# Substitutions in a minibinder against a DNA hydrolase

Target, an actinomycete DNA hydrolase or one domain of it: MTCTETFEAIRYTADVVVTTTDGYVLLIERGWEPFKGQWALPGGHVDPGETSRAAAARELAEEAGVHAAPEELDQVGTFDRPDRDPRGRYVTVAYRLTVIPGTIVEAGDDATNARWWPLSDLPPLAFDHADILAAVALI

Starting binder, 74 residues: MSRAELEREAVRVARKIEQRKVNIPQYRDIVARKIAAGELTGREKRRALLQLRMAGERLEESQAKYAELIRRLQ

Predicted starting complex, target first:
Amino acid sequence: MTCTETFEAIRYTADVVVTTTDGYVLLIERGWEPFKGQWALPGGHVDPGETSRAAAARELAEEAGVHAAPEELDQVGTFDRPDRDPRGRYVTVAYRLTVIPGTIVEAGDDATNARWWPLSDLPPLAFDHADILAAVALI
Amino acid sequence: MSRAELEREAVRVARKIEQRKVNIPQYRDIVARKIAAGELTGREKRRALLQLRMAGERLEESQAKYAELIRRLQ
């Protein structure tokens, strides 16, 4: 008799909903598959030894040039639908940050663009990021 | 880096410089007005001032990068 335990490999990420008080959200244009050329929230993998809050702040600065201390980010929730990411089982912790209108953004090396989009006219979003935005709108 | 790659990068950097020459003064004015009106918390004020400082530093870096790209294209 063989007794084998199988553990699902989970990829751990963090994402940030950055909005302005005049109704815009910060999105990055993905430069790589999956969803290459589509828009997504700033975010990425949580590094070894890093909290999701620290990763969210780090990725926000790297991908969009917005510098916030981790403690300025408010946790929105965890998004763990098994098929939310076509690459495998991904779990993300989403955060939110409100910034003033006109906050200057700058795309990182791996993103093609970083832009403010009106919440009233969003582009198609990668992954489940539309669900994350909907959750923030209910808070 | 090929000549074509240098040319594309120079165009990209030049566009970023021109965008920042417009956006930085506009953002500075917004931040100043909100501070004067007492509309920012201490955290929000610190972040806004940091963003303004970083934007200025990135503009200076882009201007230096553009000058180097132009030198290499000559």

The target's site is mostly loop, spanning G65 to A68 and V99 to D109, with E72 on a helix and L97 and T98 on a strand. The binder faces it with two helices. Every structure and outcome here is computed, not measured.

## Q to D at position 51

Estimate whether Q to D at position 51 improves, impairs or maintains binding.

Result: It likely impairs binding severely. On binder helix 2, Q51 touches the target's V66 and H67 and hydrogen-bonds to the backbone of G65 and H67. With D, no reliable complex emerges, perhaps because a carboxylate cannot donate hydrogen bonds and is costly to bury.

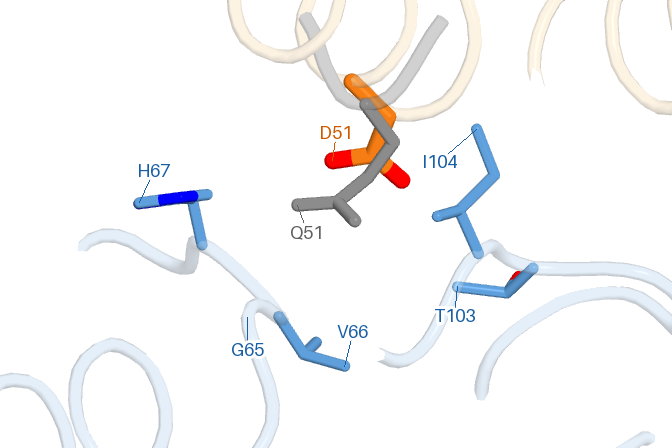
Q to D at position 51 near the target's G65, V66 and H67, with old side chains gray, new ones orange and target residues blue. In every panel, a dashed line is a polar contact in that particular model; some don't hold up in repeat predictions, and the text doesn't count them.

## R to K at position 58

Should we worry that R to K at position 58 might wreck binding?

Result: No, predicted binding hardly changes. K still lies against the target's E106 but loses R's hydrogen bonds to H67 and the G65 backbone, so those bonds seem dispensable. R58 stays.

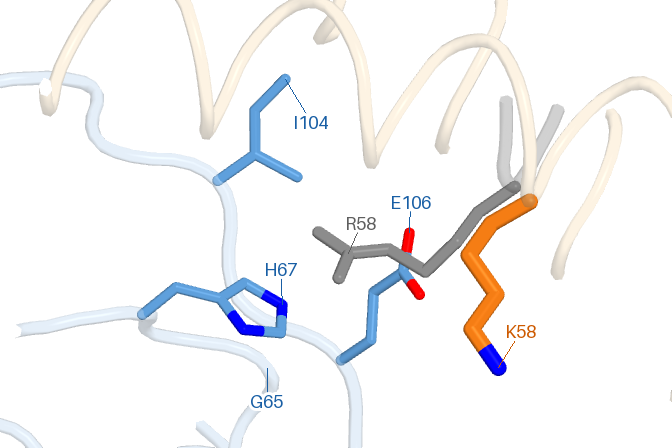
R to K at position 58, with the target's G65, H67 and E106.

## N to L at position 23, Y to N at position 27

How do N to L at position 23 and Y to N at position 27 together affect binding?

Result: Predicted binding is far weaker, with no dependable placement. On binder helix 1, N23 touches the target's I104, while Y27 covers I100, G102, T103 and I104. Losing that broad ring is a plausible cause, but the substitutions are not separated.

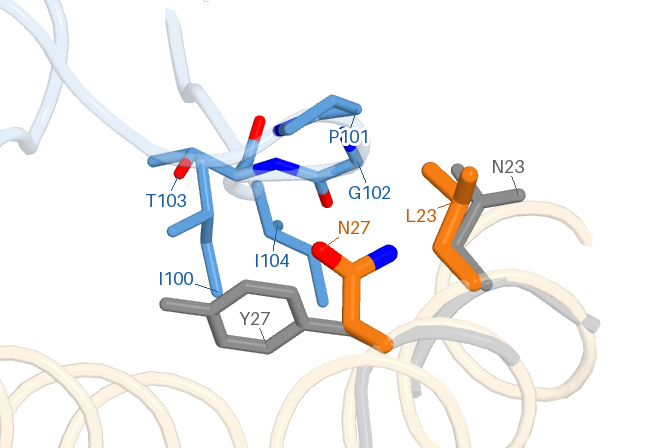
N to L at position 23 and Y to N at position 27, overlaid on the earlier pose beside target residues I100 to I104.

## R to E at position 47

Say whether R to E at position 47 hurts or helps binding.

Result: It is predicted to hurt badly, leaving no convincing complex. On binder helix 2, R47 touches the target's A68, forms a salt bridge with E72 and hydrogen-bonds to the T98 backbone. E would probably repel E72 and cannot donate that hydrogen bond.

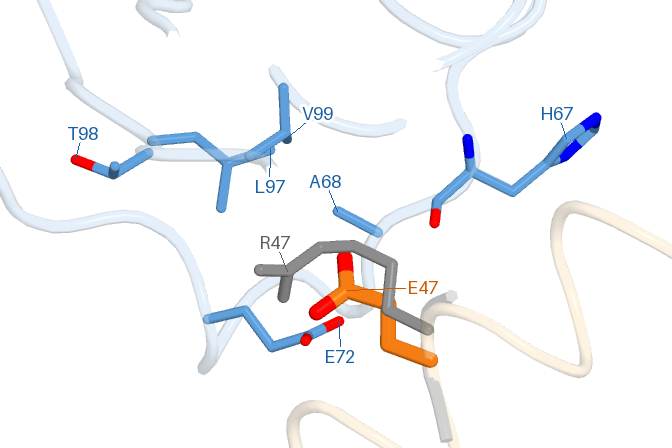
R to E at position 47, overlaid on the earlier pose near the target's A68, E72 and T98.

## Q to N at position 51

Is Q to N at position 51 likely to hurt the interaction?

Result: No, it should help. N keeps the contact and backbone hydrogen bond with the target's H67, while releasing G65 and V66. Given the outcome with D, a short, neutral amide appears to suit this loop. N51 joins the best design so far.

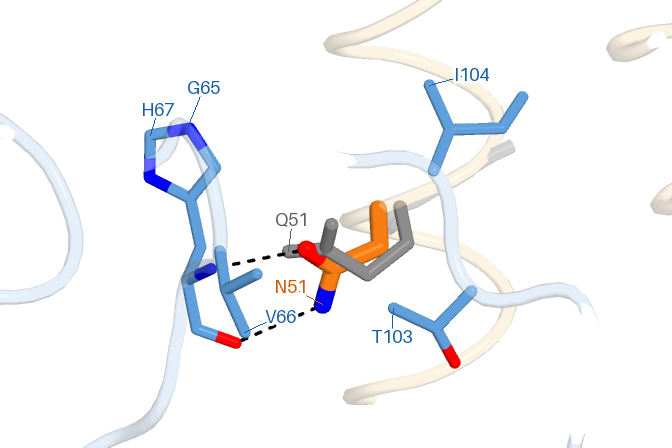
Q to N at position 51, with the target's G65, V66 and H67.

## Y to W at position 27

Estimate how Y to W at position 27 affects binding.

Result: It likely impairs binding greatly. Y lies along the target's I100 and G102 to I104, whereas the W candidate finds no trustworthy pose. The larger ring may be hard to accommodate with the rest of the binder as it stands.

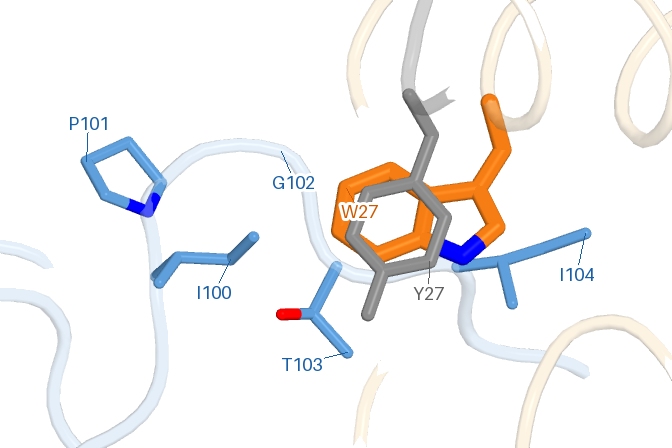
Y to W at position 27, beside target residues I100 to I104.

## Y to W at position 27, K to R at position 34

Should we worry about combining Y to W at position 27 with K to R at position 34?

Result: Yes, binding is predicted to worsen sharply, again without a reliable complex. The binder's K34, on helix 1, touches the target's I100, as Y27 does. R keeps the positive charge but does not offset the setback seen with W alone.

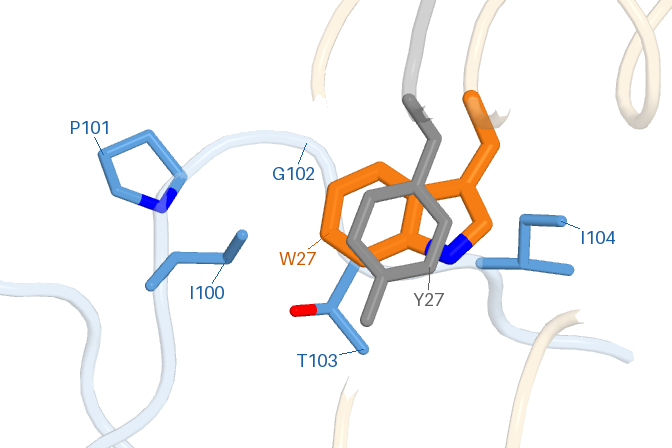
Y to W at position 27 in this candidate, near the target's I100 and I104.

## K to H at position 16

Describe binding after K to H at position 16.

Result: It is expected to match the best design so far. H, on helix 1, still touches the target's E106 but loses the salt bridge, and the binder's N23 leaves I104. The bridge seems unnecessary here. K16 stays.

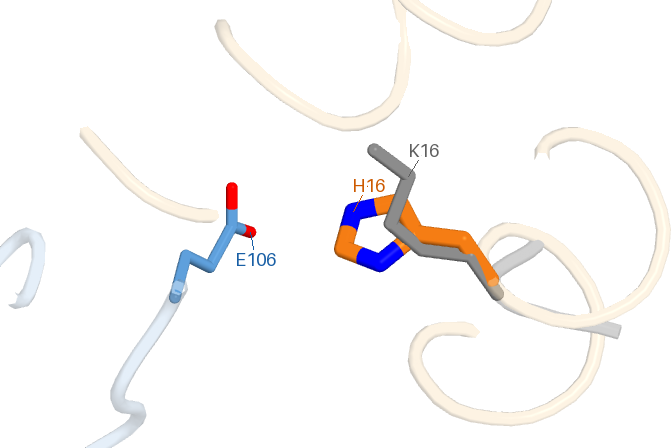
K to H at position 16, with the target's E106.

## K to R at position 34

Say whether K to R at position 34, alone, hurts or helps.

Result: Neither, by prediction. Both side chains rest against the target's I100, probably through their similar hydrocarbon stems. K34 stays.

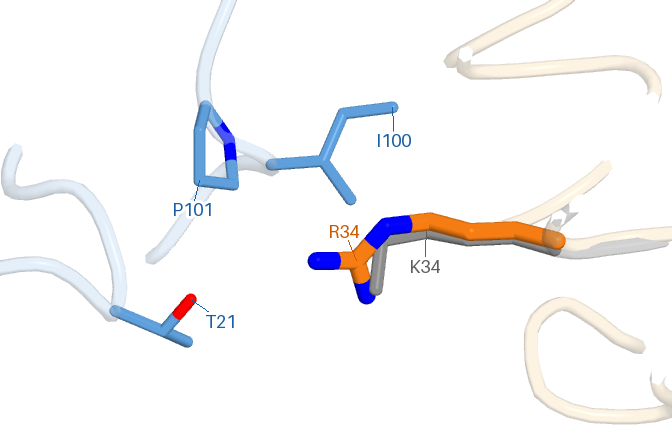
K to R at position 34, with the target's T21, I100 and P101.

## R to K at position 47

Is R to K at position 47 likely to hurt the interaction?

Result: Yes, probably a great deal. K keeps the salt bridge to the target's E72 but loses A68 and the T98 hydrogen bond. The binder's N51 shifts from H67 to I104, L50 leaves H67 and N23 leaves I104, while Y27 gains a hydrogen bond to T103. Charge alone seems insufficient: R's branched tip can bond to two partners at once.

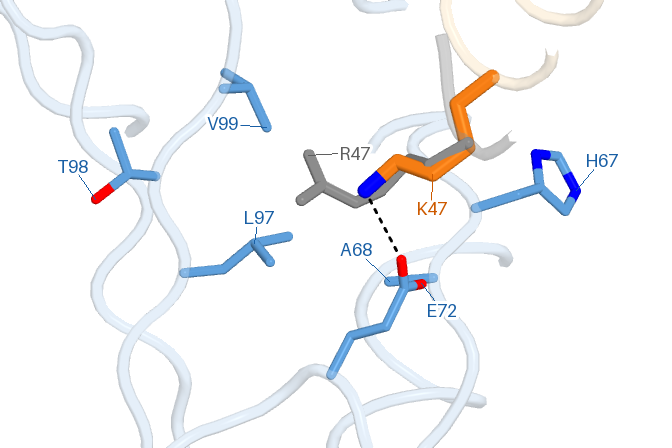
R to K at position 47, near the target's A68, E72 and T98.

## R to Q at position 20, Y to W at position 27

Estimate the effect of R to Q at position 20 with Y to W at position 27.

Result: Binding likely improves. On binder helix 1, R20 touches the target's I104, bonds to the V105 backbone and pairs with E106. Q contacts only E106, with a hydrogen bond, and W covers the same residues as Y. The binder's K16 gains a salt bridge to D109 and I30 reaches G102, while R58 loses its G65 bond.

Since W fares poorly with R20 present, the shorter Q may let the helix settle around the larger ring. Q is never tried alone. Both substitutions carry forward.

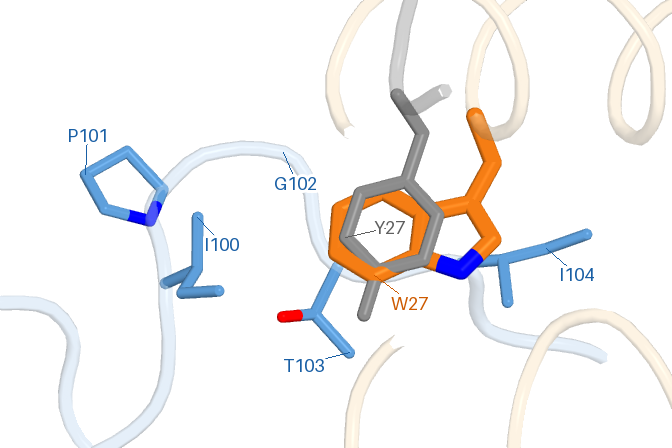
Y to W at position 27 in this candidate, with target residues I100 to I104.

## A to R at position 55, R to H at position 58

Might A to R at position 55 with R to H at position 58 wreck binding?

Result: Yes, predicted binding is far worse, with no credible pose. The binder's A55 just grazes the target's I104, and R58 bonds to H67 and pairs with E106. A long R may crowd the loop, and H probably forfeits the salt bridge, but neither can be blamed alone.

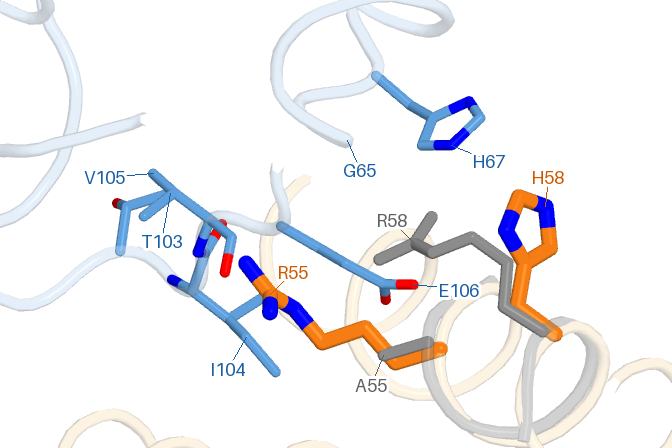
A to R at position 55 and R to H at position 58, overlaid on the earlier pose near the target's H67, I104 and E106.

## L to H at position 59

Describe binding after L to H at position 59.

Result: It is predicted to be tighter than in the best design so far. Neither side chain, on helix 2, makes lasting contact with the target, and the binder's K16 loses its salt bridge to E106. The contacts do not explain the gain. H59 carries forward.

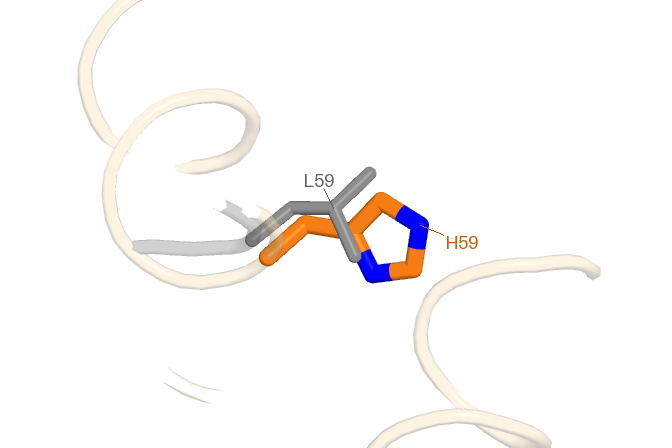
L to H at position 59, with no target residue close enough to draw.

## N to Y at position 23

Say whether N to Y at position 23 hurts or helps.

Result: It is expected to hurt considerably. Both residues touch the target's I104, so the contacts offer no clear reason, though the ring may be too bulky there. N23 stays.

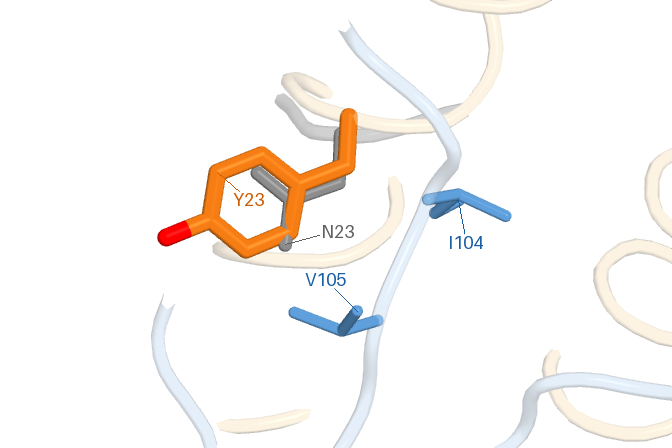
N to Y at position 23, with the target's I104 and V105.

## R to I at position 47, R to K at position 58

Is R to I at position 47 with R to K at position 58 likely to hurt the interaction?

Result: Yes, it likely does. The binder's I47 touches the target's E72 but loses A68, the salt bridge and the T98 bond. K58 loses H67 and only brushes E106. The binder's R43 now pairs with E72 and K16 with E106, perhaps softening the loss, while I30 leaves G102. Position 47 is the likelier cause, though K58 was harmless only in an earlier design. Neither is kept.

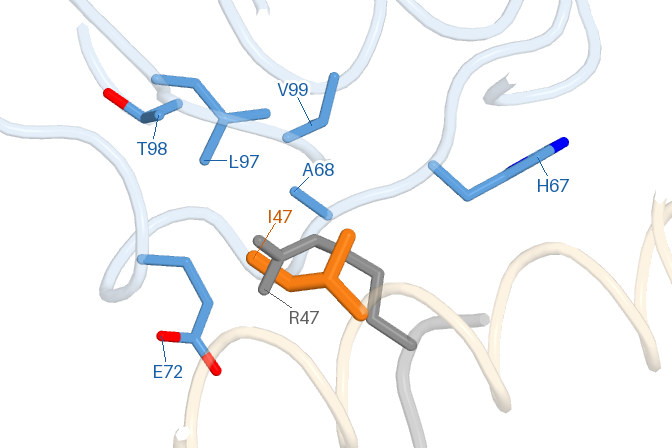
R to I at position 47, near the target's A68, E72 and T98.

## I to L at position 30

Estimate how I to L at position 30 affects binding.

Result: It likely maintains binding. Both hydrophobic side chains reach from helix 1 to the target's G102. Elsewhere, the binder's K16 and R58 gain contacts with A107 and G65, while R47 and A55 lose some packing. I30 stays.

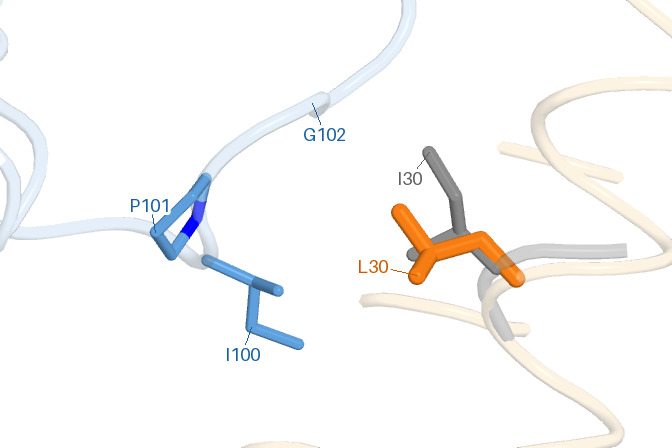
I to L at position 30, with the target's I100, P101 and G102.

## A to I at position 55

Should we worry about A to I at position 55?

Result: Yes, binding is predicted to worsen greatly. I touches the target's E106 as well as I104, and the binder's R58 shifts its packing from E106 to G65 while I30 leaves G102. The added bulk may push its neighbors out of place. A55 stays.

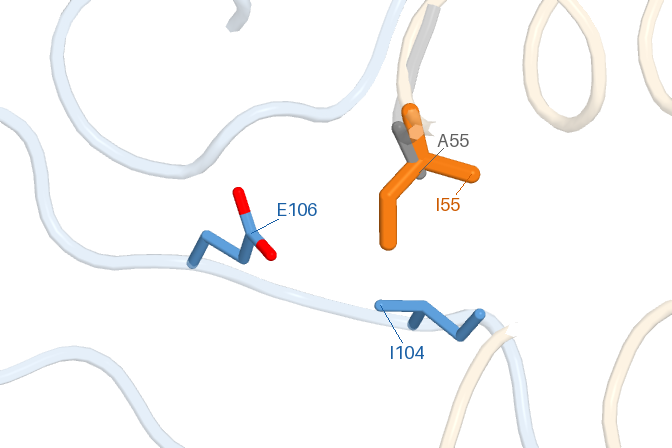
A to I at position 55, with the target's I104 and E106.

## The best design overall

Final binder: MSRAELEREAVRVARKIEQQKVNIPQWRDIVARKIAAGELTGREKRRALLNLRMAGERHEESQAKYAELIRRLQ

It carries Q20, W27, N51 and H59, and is predicted to bind far better than the start, with a confidently modelled interface.

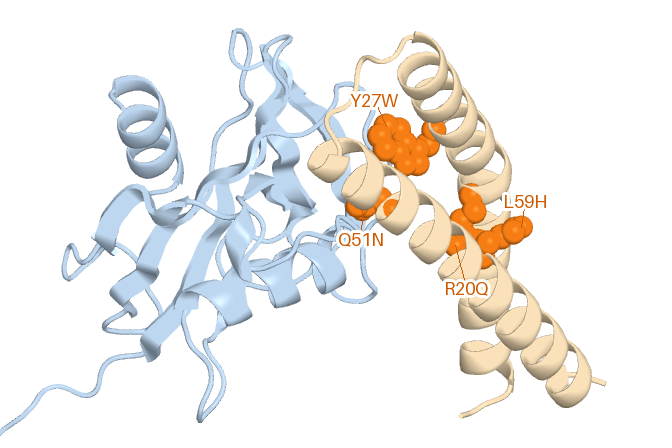
The final complex, with the target pale blue, the binder pale orange and the substituted side chains as orange spheres.

## What this target wants

On binder helix 2, the predictions favor R47, reaching both the target's E72 and its T98 backbone, and a neutral N51 against H67. They favor a small residue at 55, beside I104. The gain from H59 remains unexplained.

On helix 1, they favor an aromatic ring at 27 across the target's I100 to I104, with W succeeding only alongside Q20, which bonds to E106. The compact N23 seems to suit I104. Binder positions 16, 30, 34 and 58 each tolerate a similar side chain.

The predictions argue against acidic residues at binder positions 47 and 51, against even K in place of R47, and against added bulk at 23 or 55.